# Side-chain swaps in a nanobody against a phage protein

The target is a phage tail assembly chaperone-like domain-containing protein.

Target sequence: MRYNMNDALLVWKPDSEYVIRGESYSGLEWQSSDTKPTEEEITAKVTELNNAEPMRLLRVERDKRLAACDWRASSDLTLTNDWKTYRQALRDLPASASPKLDSYAELDLSSVSFPTEPS

Starting nanobody, numbered sequentially along its chain: QVQLQESGGGLVQAGGSLRLSCAASGHIGSITYMGWFRQAPGKEREFVGAISSSGRARSYADSVKDRFTISRDNAKNTVYLEMNNLKPEDTAVYYCAAVEVLRDSSSSYDPEYYWGQGTQVTVSS

Backbone model:
């Protein structure tokens, strides 16, 4: 998992005061007057963050691949039909992909069927 | 653009103590929290501890929660890691990180990390 309870609380409760000792809810020491989040609420936020991360990384990689061929679309060049199809497949990829993370919490490239660059 | 400079690493006997420092400079006003990660040879970089920019929120990994203390001096823009009762398994390169959390109108969580060069901590038995 890329994100933990600390990440969730920093995003969700940036103005609260607390100490987290370890990686479990039992180690959360709440020190401000606002309501301490429940374990279920924190777990839901952690799940939300981690569920969104593979698609975020796919979009980063997809944008990198589009950028690598942006020069072909210069106004002084002709973008061939093969490259138009390739770039459209890249833009469409997030709608159909189910990306996963590898053991380093990076995008698992084998989990995504990237279109093949034209010759 | 954030620059991080770690110091305080070294060789120490098991049971000993060290204090690591991380001084931040540059465009630090957008930093949400700073923290420490470590990486032993052949292992993944792992979380050690973090402190929010206000100092109001702190967190520690399980492996260090009873032995390490994170603190900050906002006047110096410096975060400290006080490591006590050091063990051989604490041997690693320790990296300071500063995290900028960018929020956009789509409610996406998009952290940007800045990293120091790392400082070696070696704990001998």
């Amino acid at each position: 998992m890329r994100y933990n309870m600390n990440d969730a609380l920093l995003v969700w409760k940036p103005d609260s005061e607390y100490v987290i000792r370890g990686e479990s809810y039992s180690g959360l020491e709440w020190q401000s007057s606002d309501t301490k989040p429940t374990e279920e609420e924190i777990t839901a936020k952690v799940t939300e963050l981690n569920n969104a991360e593979p698609m975020r990384l796919l979009r980063v990689e997809r944008d990198k691949r589009l950028a690598a061929c942006d020069w072909r679309a210069s106004s002084d060049l002709t973008l061939t039909n093969d490259w138009k199809t390739y770039r459209q497949a890249l833009r469409d990829l997030p709608a159909s992909a189910s990306p996963k993370l590898d053991s380093y919490a990076e995008l698992d490239l084998s989990s995504v069927s990237f279109p093949t660059e034209p010759s | 653009q954030v620059q991080l400079q770690e110091s305080g690493g070294g060789l120490v006997q098991a049971g000993g103590s060290l204090r690591l420092s991380c001084a931040a400079s540059g465009h630090i006003g957008s930093i949400t929290y700073m923290g420490w990660f470590r990486q032993a040879p052949g292992k993944e970089r792992e979380f050690v501890g973090a402190i929010s920019s206000s100092g109001r929120a702190r967190s520690y990994a399980d492996s260090v929660k009873d032995r390490f203390t994170i603190s900050r001096d906002n006047a110096k823009n410096t975060v400290y890691l006080e490591m006590n009762n050091l063990k051989p398994e604490d041997t690693a390169v320790y990296y300071c990180a500063a995290v900028e959390v960018l929020r956009d109108s789509s409610s996406s969580y998009d952290p940007e990390y800045y990293w120091g060069q790392g400082t070696q901590v070696t704990v001998s038995s």

All structures and binding outcomes here are computational predictions, and none has been measured.

## Y33->E and D110->E

The starting nanobody is our reference. Its CDR1 residue Y33 rests on target L10, while D110 in CDR3 forms a salt bridge with target R56. Does making both glutamate strengthen or weaken the predicted complex?

It does neither, so the reference stays. The pose shifts: E33 keeps L10 and hydrogen-bonds to target N6, while E110 touches target R56 without the bridge. Gains and losses may cancel.

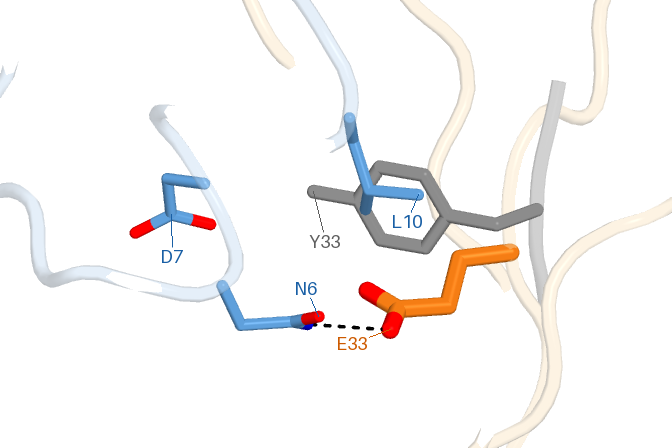
Y33->E beside target N6, D7 and L10, with the old side chain gray, the new one orange and target residues blue. The close-ups each come from a single predicted structure, whose polar contacts are dashed; a bond that most other predictions lack is treated as absent in the text.

## A57->L, S59->F and Y109->W

In CDR2, A57 lies against target Y18, and S59 contacts target I20 and hydrogen-bonds to N6. CDR3's Y109 meets target Y3, V11 and L49. With all three enlarged, is predicted binding about the same?

No, it is far worse, and no reliable complex emerges. Crowding in CDR2 is plausible, though no single swap can be blamed.

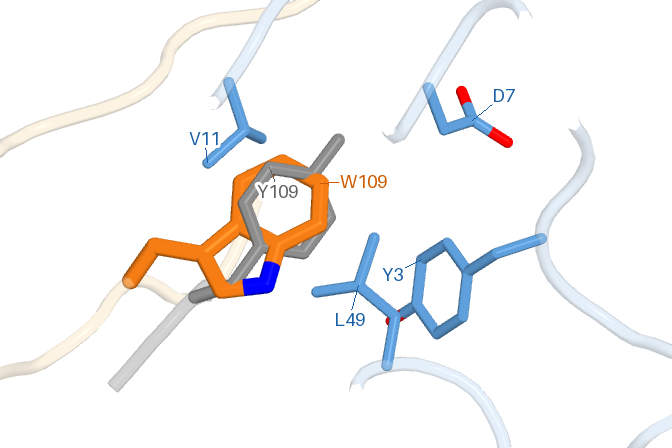
Y109->W overlaid on the reference pose, near target Y3, V11 and L49.

## Y33->I, S52->F and A57->M

Binder Y33 covers target L10, CDR2's S52 grazes it, and A57 meets target Y18. Would these hydrophobic replacements mature affinity?

No, predicted affinity erodes sharply, leaving no convincing pose. A hydrophobic patch still demands the right shape, and these side chains may not fit.

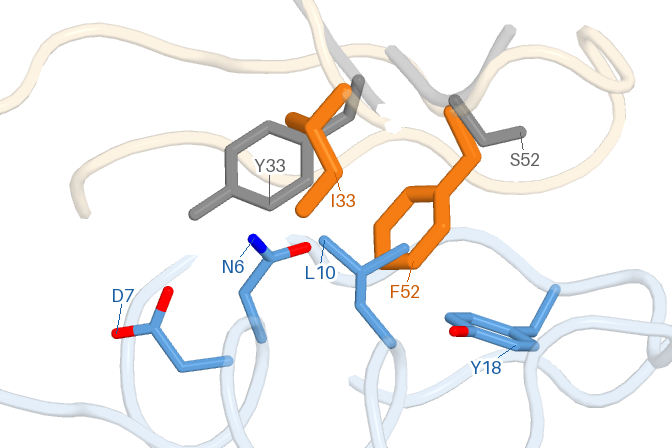
Y33->I and S52->F overlaid on the reference pose, near target N6, L10 and Y18.

## Y33->F, S59->D and D110->N

Here the binder gives up the hydroxyl of Y33, over target L10, the serine bonded to target N6, and the charge paired with target R56. How would the interaction change?

It is predicted to weaken greatly, with no dependable pose. An earlier mutant tolerated losing the salt bridge, so suspicion falls more on placing an aspartate against hydrophobic target I20.

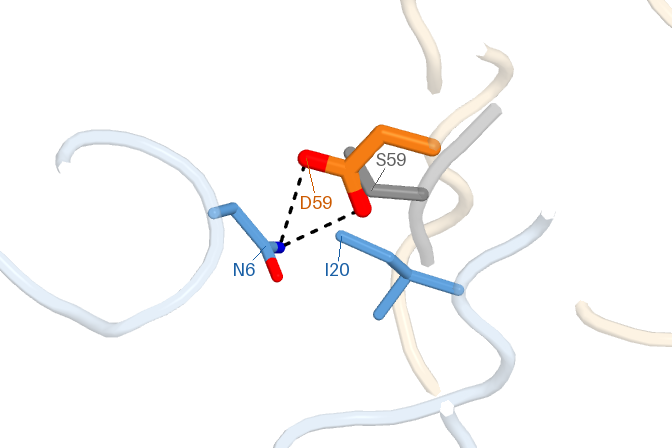
S59->D beside target N6 and I20.

## Y109->L and Y113->F

Within CDR3, Y109 touches target Y3, V11 and L49, while Y113 only brushes target R2. Do these less polar replacements strengthen or weaken the complex?

They strengthen it in the prediction, and this mutant becomes the reference. L109 settles against target V11 and W12, and F113 against target R2, Y3 and R56. Binder Y33 also gains target V11, while framework F47 and Y60 reach target N6. Shedding hydroxyls may let CDR3 seat more closely, though the two swaps share the credit.

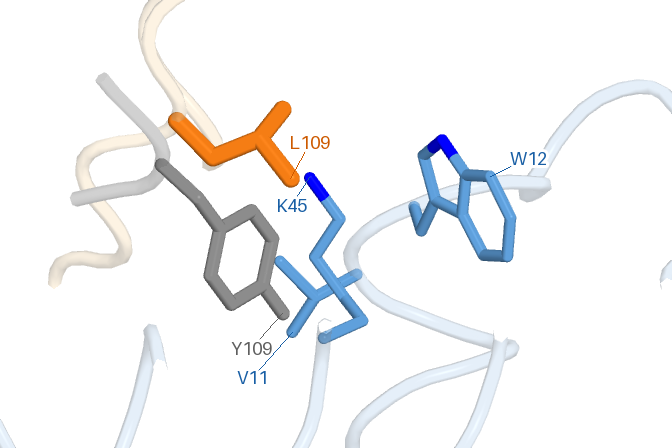
Y109->L near target V11, W12 and K45, with the old binder overlaid on the new pose.

## R56->A and A57->L

The binder's own R56, in CDR2, forms a salt bridge with target E17 and hydrogen-bonds to the backbone of D15 and Y18. Its neighbor A57 leans on target Y18. Should this mutant bind about as well as the reference?

No, predicted binding is far worse, and the pose becomes uncertain. Alanine cannot supply arginine's charge or reach, and leucine may crowd the target's strand.

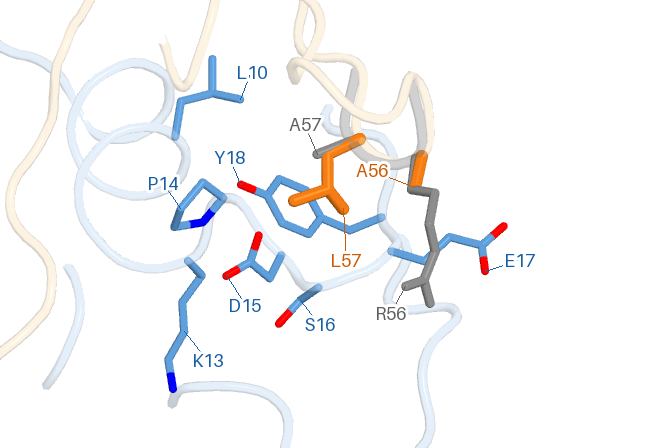
R56->A and A57->L overlaid on the reference pose, near target D15, E17 and Y18.

## A50->W, V101->F and D110->W

CDR2's A50 skims target L10. In CDR3, V101 contacts target V11, and D110 now scarcely reaches target R56. Would aromatics here improve affinity?

No, predicted affinity falls. Each ring finds partners on the target: W50 meets N6, F101 meets L10 and V11, and W110 meets L49, A52 and R56. But the pose moves, costing binder T32, Y33 and F47 their contacts with target P14, V11 and N6, respectively. The bulk seems to displace a better fit.

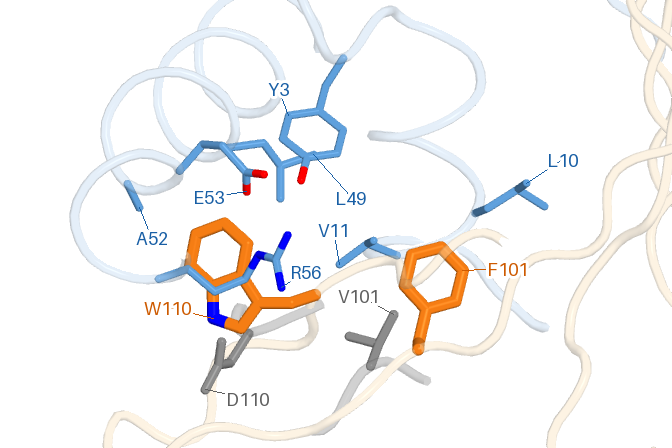
D110->W and V101->F among target L10, V11, L49, A52 and R56.

## T32->G, Y33->E and S52->Q

In CDR1, T32 rests on target P14 and Y33 on target L10 and V11. Binder S52 lies at the fringe of L10 and P14. What would these swaps do to the interaction?

They are predicted to weaken it severely, and no credible pose remains. Glutamate 33 was tolerated earlier, so the cause may be its companions, or the changed reference, where tyrosine also covers V11.

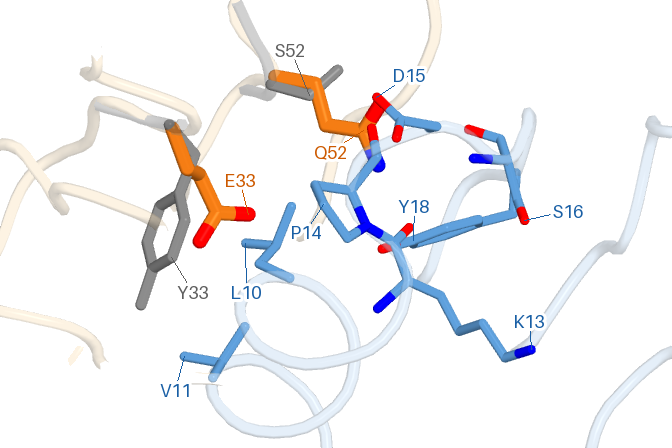
Y33->E and S52->Q overlaid on the reference pose, near target L10, V11 and P14.

## R58->G and P111->D

CDR2's R58 pairs its backbone with target Y18 and I20. CDR3's P111 nestles among target Y3, L49 and R56. Does replacing both tighten or loosen the complex?

It loosens it greatly in the prediction, with no trustworthy pose. Glycine may make the paired strand too flexible, while aspartate trades a rigid, nonpolar ring for a charge.

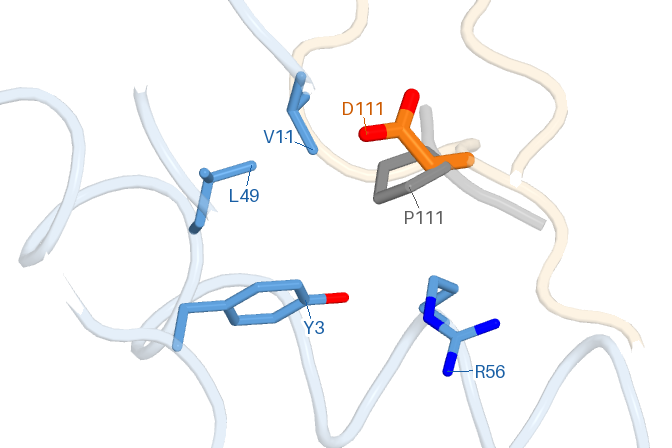
P111->D overlaid on the reference pose, near target Y3, L49 and R56.

## S59->D, D110->S and F113->L

Binder S59 contacts target N6 and I20, D110 grazes target R56, and F113 lies against target R2, Y3 and R56. Is it true that this mutant roughly matches the reference?

No, it is predicted to bind far worse and finds no settled pose. Aspartate again faces I20, and leucine lacks a flat ring to lay against Y3; either could matter.

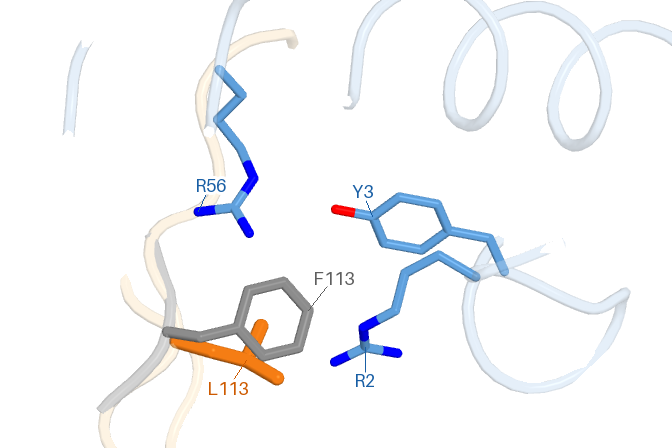
F113->L overlaid on the reference pose, near target R2, Y3 and R56.

## Y33->L, S52->V and A57->W

Binder Y33 spans target L10 and V11, S52 brushes target L10 and P14, and A57 adjoins target Y18. Would this count as affinity maturation?

No, computed affinity drops steeply, without a reliable pose. Every enlargement of binder position 57 has accompanied such a loss, suggesting little room beside Y18, although none was tested alone.

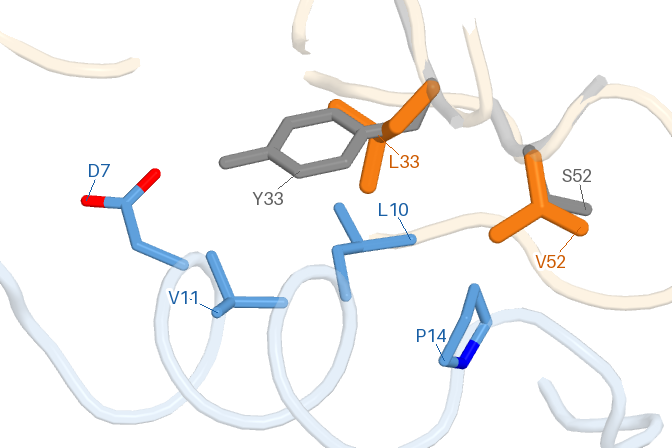
Y33->L and S52->V overlaid on the reference pose, near target L10, V11 and P14.

## I28->T and E100->R

Neither I28 in CDR1 nor E100 in CDR3 makes lasting contact with the target. How would a polar threonine and a charge reversal alter the interaction?

They are predicted to strengthen it, and both pass into the new reference. Neither new residue touches the target steadily, so contacts do not explain the gain. Loop shape or overall charge might contribute.

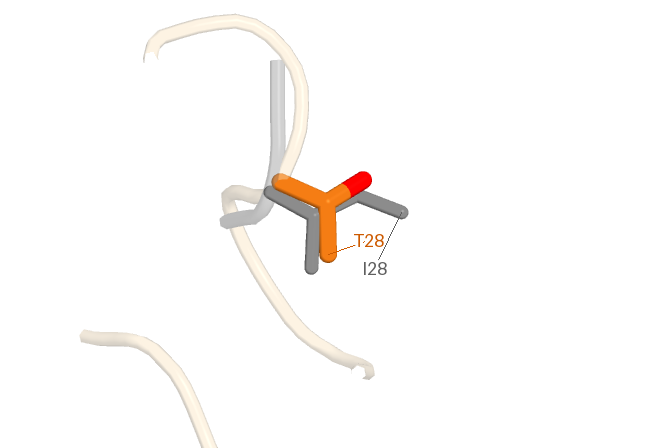
I28->T, with no target residue close enough to draw.

## Y33->G and S59->W

Binder Y33 covers target L10 and V11, while S59 sits by target N6 and I20. Does removing one ring and adding another strengthen or weaken the complex?

Predicted binding weakens greatly. W59 keeps the N6 hydrogen bond and adds target L10 and Y18, but G33 has no steady contact. The pose shifts, parting binder T32 from target P14, and binder F47 and Y60 from N6. The new ring apparently cannot stand in for the old arrangement.

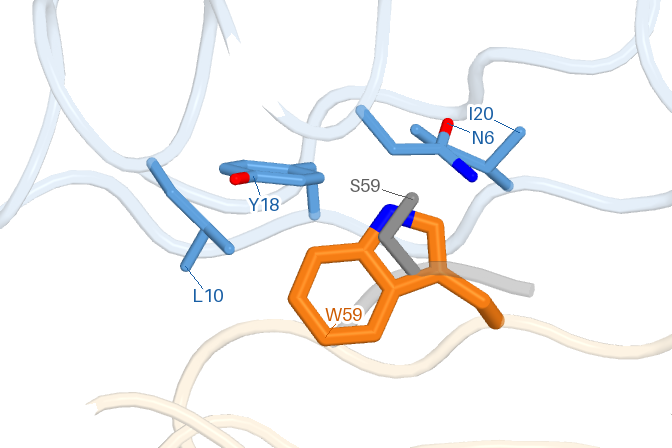
S59->W among target N6, L10, Y18 and I20.

## Y33->W and R58->W

Binder Y33 lies on target L10 and V11, and R58 makes backbone bonds to target Y18 and I20. Are two tryptophans about as good?

No, they are far worse in the model. W58 preserves the backbone pairing and touches target V19, but W33 merely grazes target N6. As the pose moves, binder T32, F47 and S59 lose their packing on target P14, N6 and I20, respectively. Poor fit against the helix seems a likely cause.

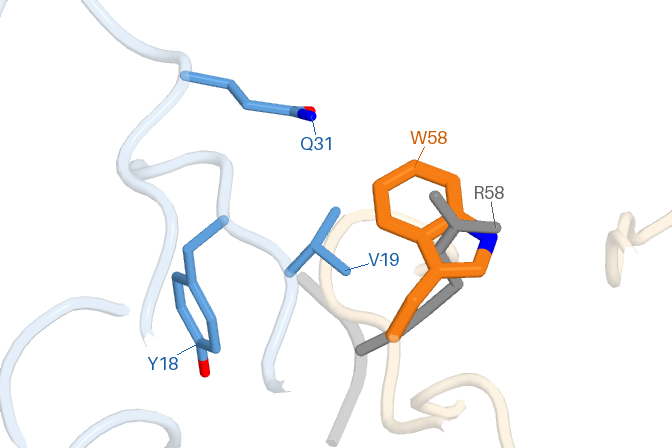
R58->W near target Y18, V19 and Q31.

## R58->K and F113->Y

Binder R58 pairs with the target's strand, and F113 now rests mainly on target Y3. Would these conservative swaps raise affinity?

No, predicted affinity declines. K58 retains the backbone bonds, but Y113 leaves Y3 to hydrogen-bond with target R2, and binder P111 loses its packing on target R56. That hydrogen bond may be poor compensation, though lysine could also contribute.

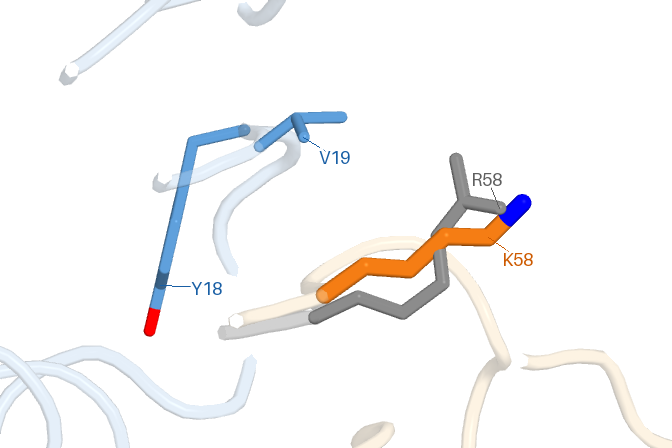
R58->K beside target Y18 and V19.

## S52->W and F113->D

Binder S52 lightly touches target L10 and P14, and F113 leans on target Y3. How would the interaction respond?

It is expected to weaken drastically, with no convincing pose. Tryptophan may overfill the space at 52, where every larger residue has accompanied a loss, and aspartate removes the ring contact with Y3.

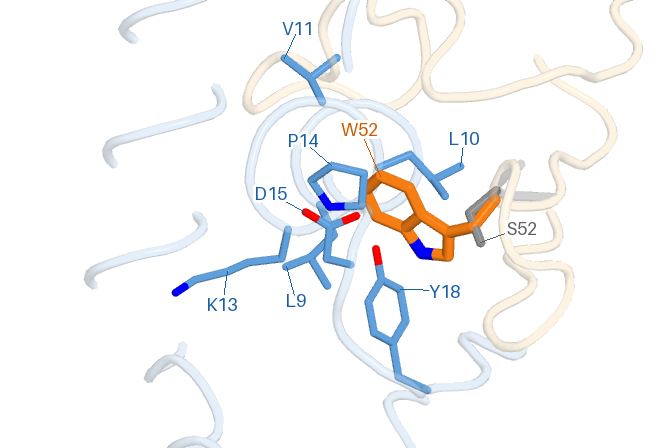
S52->W overlaid on the reference pose, near target L10, P14 and Y18.

## G29->S, S107->G and F113->W

G29 in CDR1 and S107 in CDR3 have no steady target partners, while F113 contacts target Y3. Do these swaps strengthen or weaken the complex?

They strengthen it greatly in the prediction, and all are kept. W113 lies against target M1, Y3 and R56 and hydrogen-bonds to Y3, although binder Y60 and P111 lose backbone bonds to target N6 and R56, respectively. The broad indole is the likeliest contributor, but S29 and G107, still out of contact, may help shape the loops.

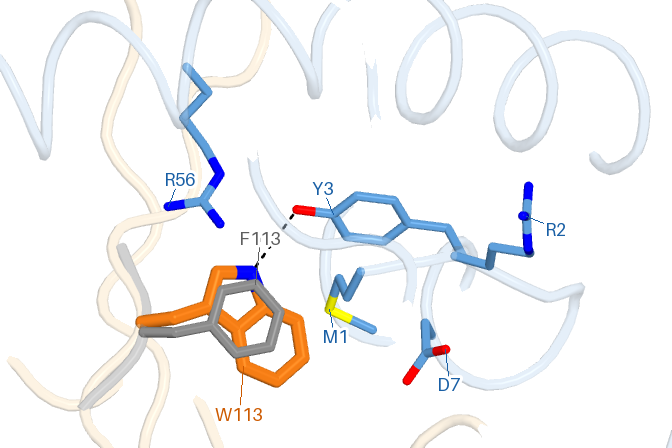
F113->W among target M1, R2, Y3 and R56.

## What this target wants

This last mutant is the best overall, predicted to bind far better than the start. It carries I28->T, G29->S, E100->R, S107->G, Y109->L and Y113->W.

Final sequence: QVQLQESGGGLVQAGGSLRLSCAASGHTSSITYMGWFRQAPGKEREFVGAISSSGRARSYADSVKDRFTISRDNAKNTVYLEMNNLKPEDTAVYYCAAVRVLRDSSGSLDPEWYWGQGTQVTVSS

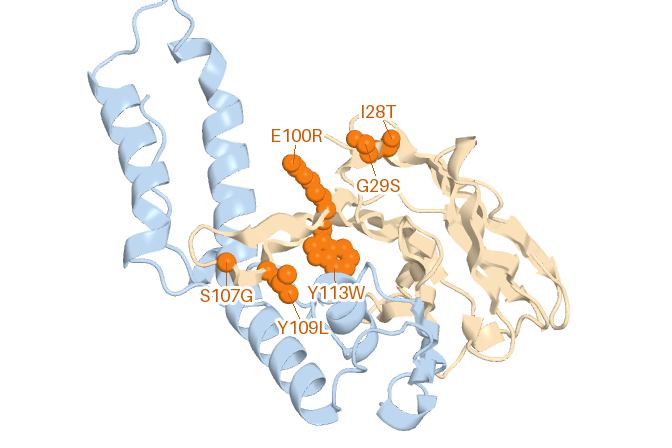
The final complex, with the target pale blue, the binder pale orange and side chains that differ from the start as orange spheres.

The predictions favor preserving the backbone pairing of binder R56, R58 and Y60 with target Y18, I20 and G22, along with the salt bridge from binder R56 to target E17. Nearby, they favor small residues at binder positions 52, 57 and 59. Binder Y33 and V101 cover the hydrophobic helix face at target L10 and V11, flanked by T32 on target P14 and F47 on target N6. Framework E44 adds a salt bridge to target R2.

In CDR3, the predictions favor leucine at 109 against target V11 and W12, proline at 111 against target Y3, L49 and R56, and a broad aromatic at 113, with tryptophan in the best design. They disfavor crowding CDR2, placing aspartate at 59, 111 or 113, and adding bulk that wins local contacts while dislodging the rest of the binder. Because every swap came with others, these preferences remain inferences.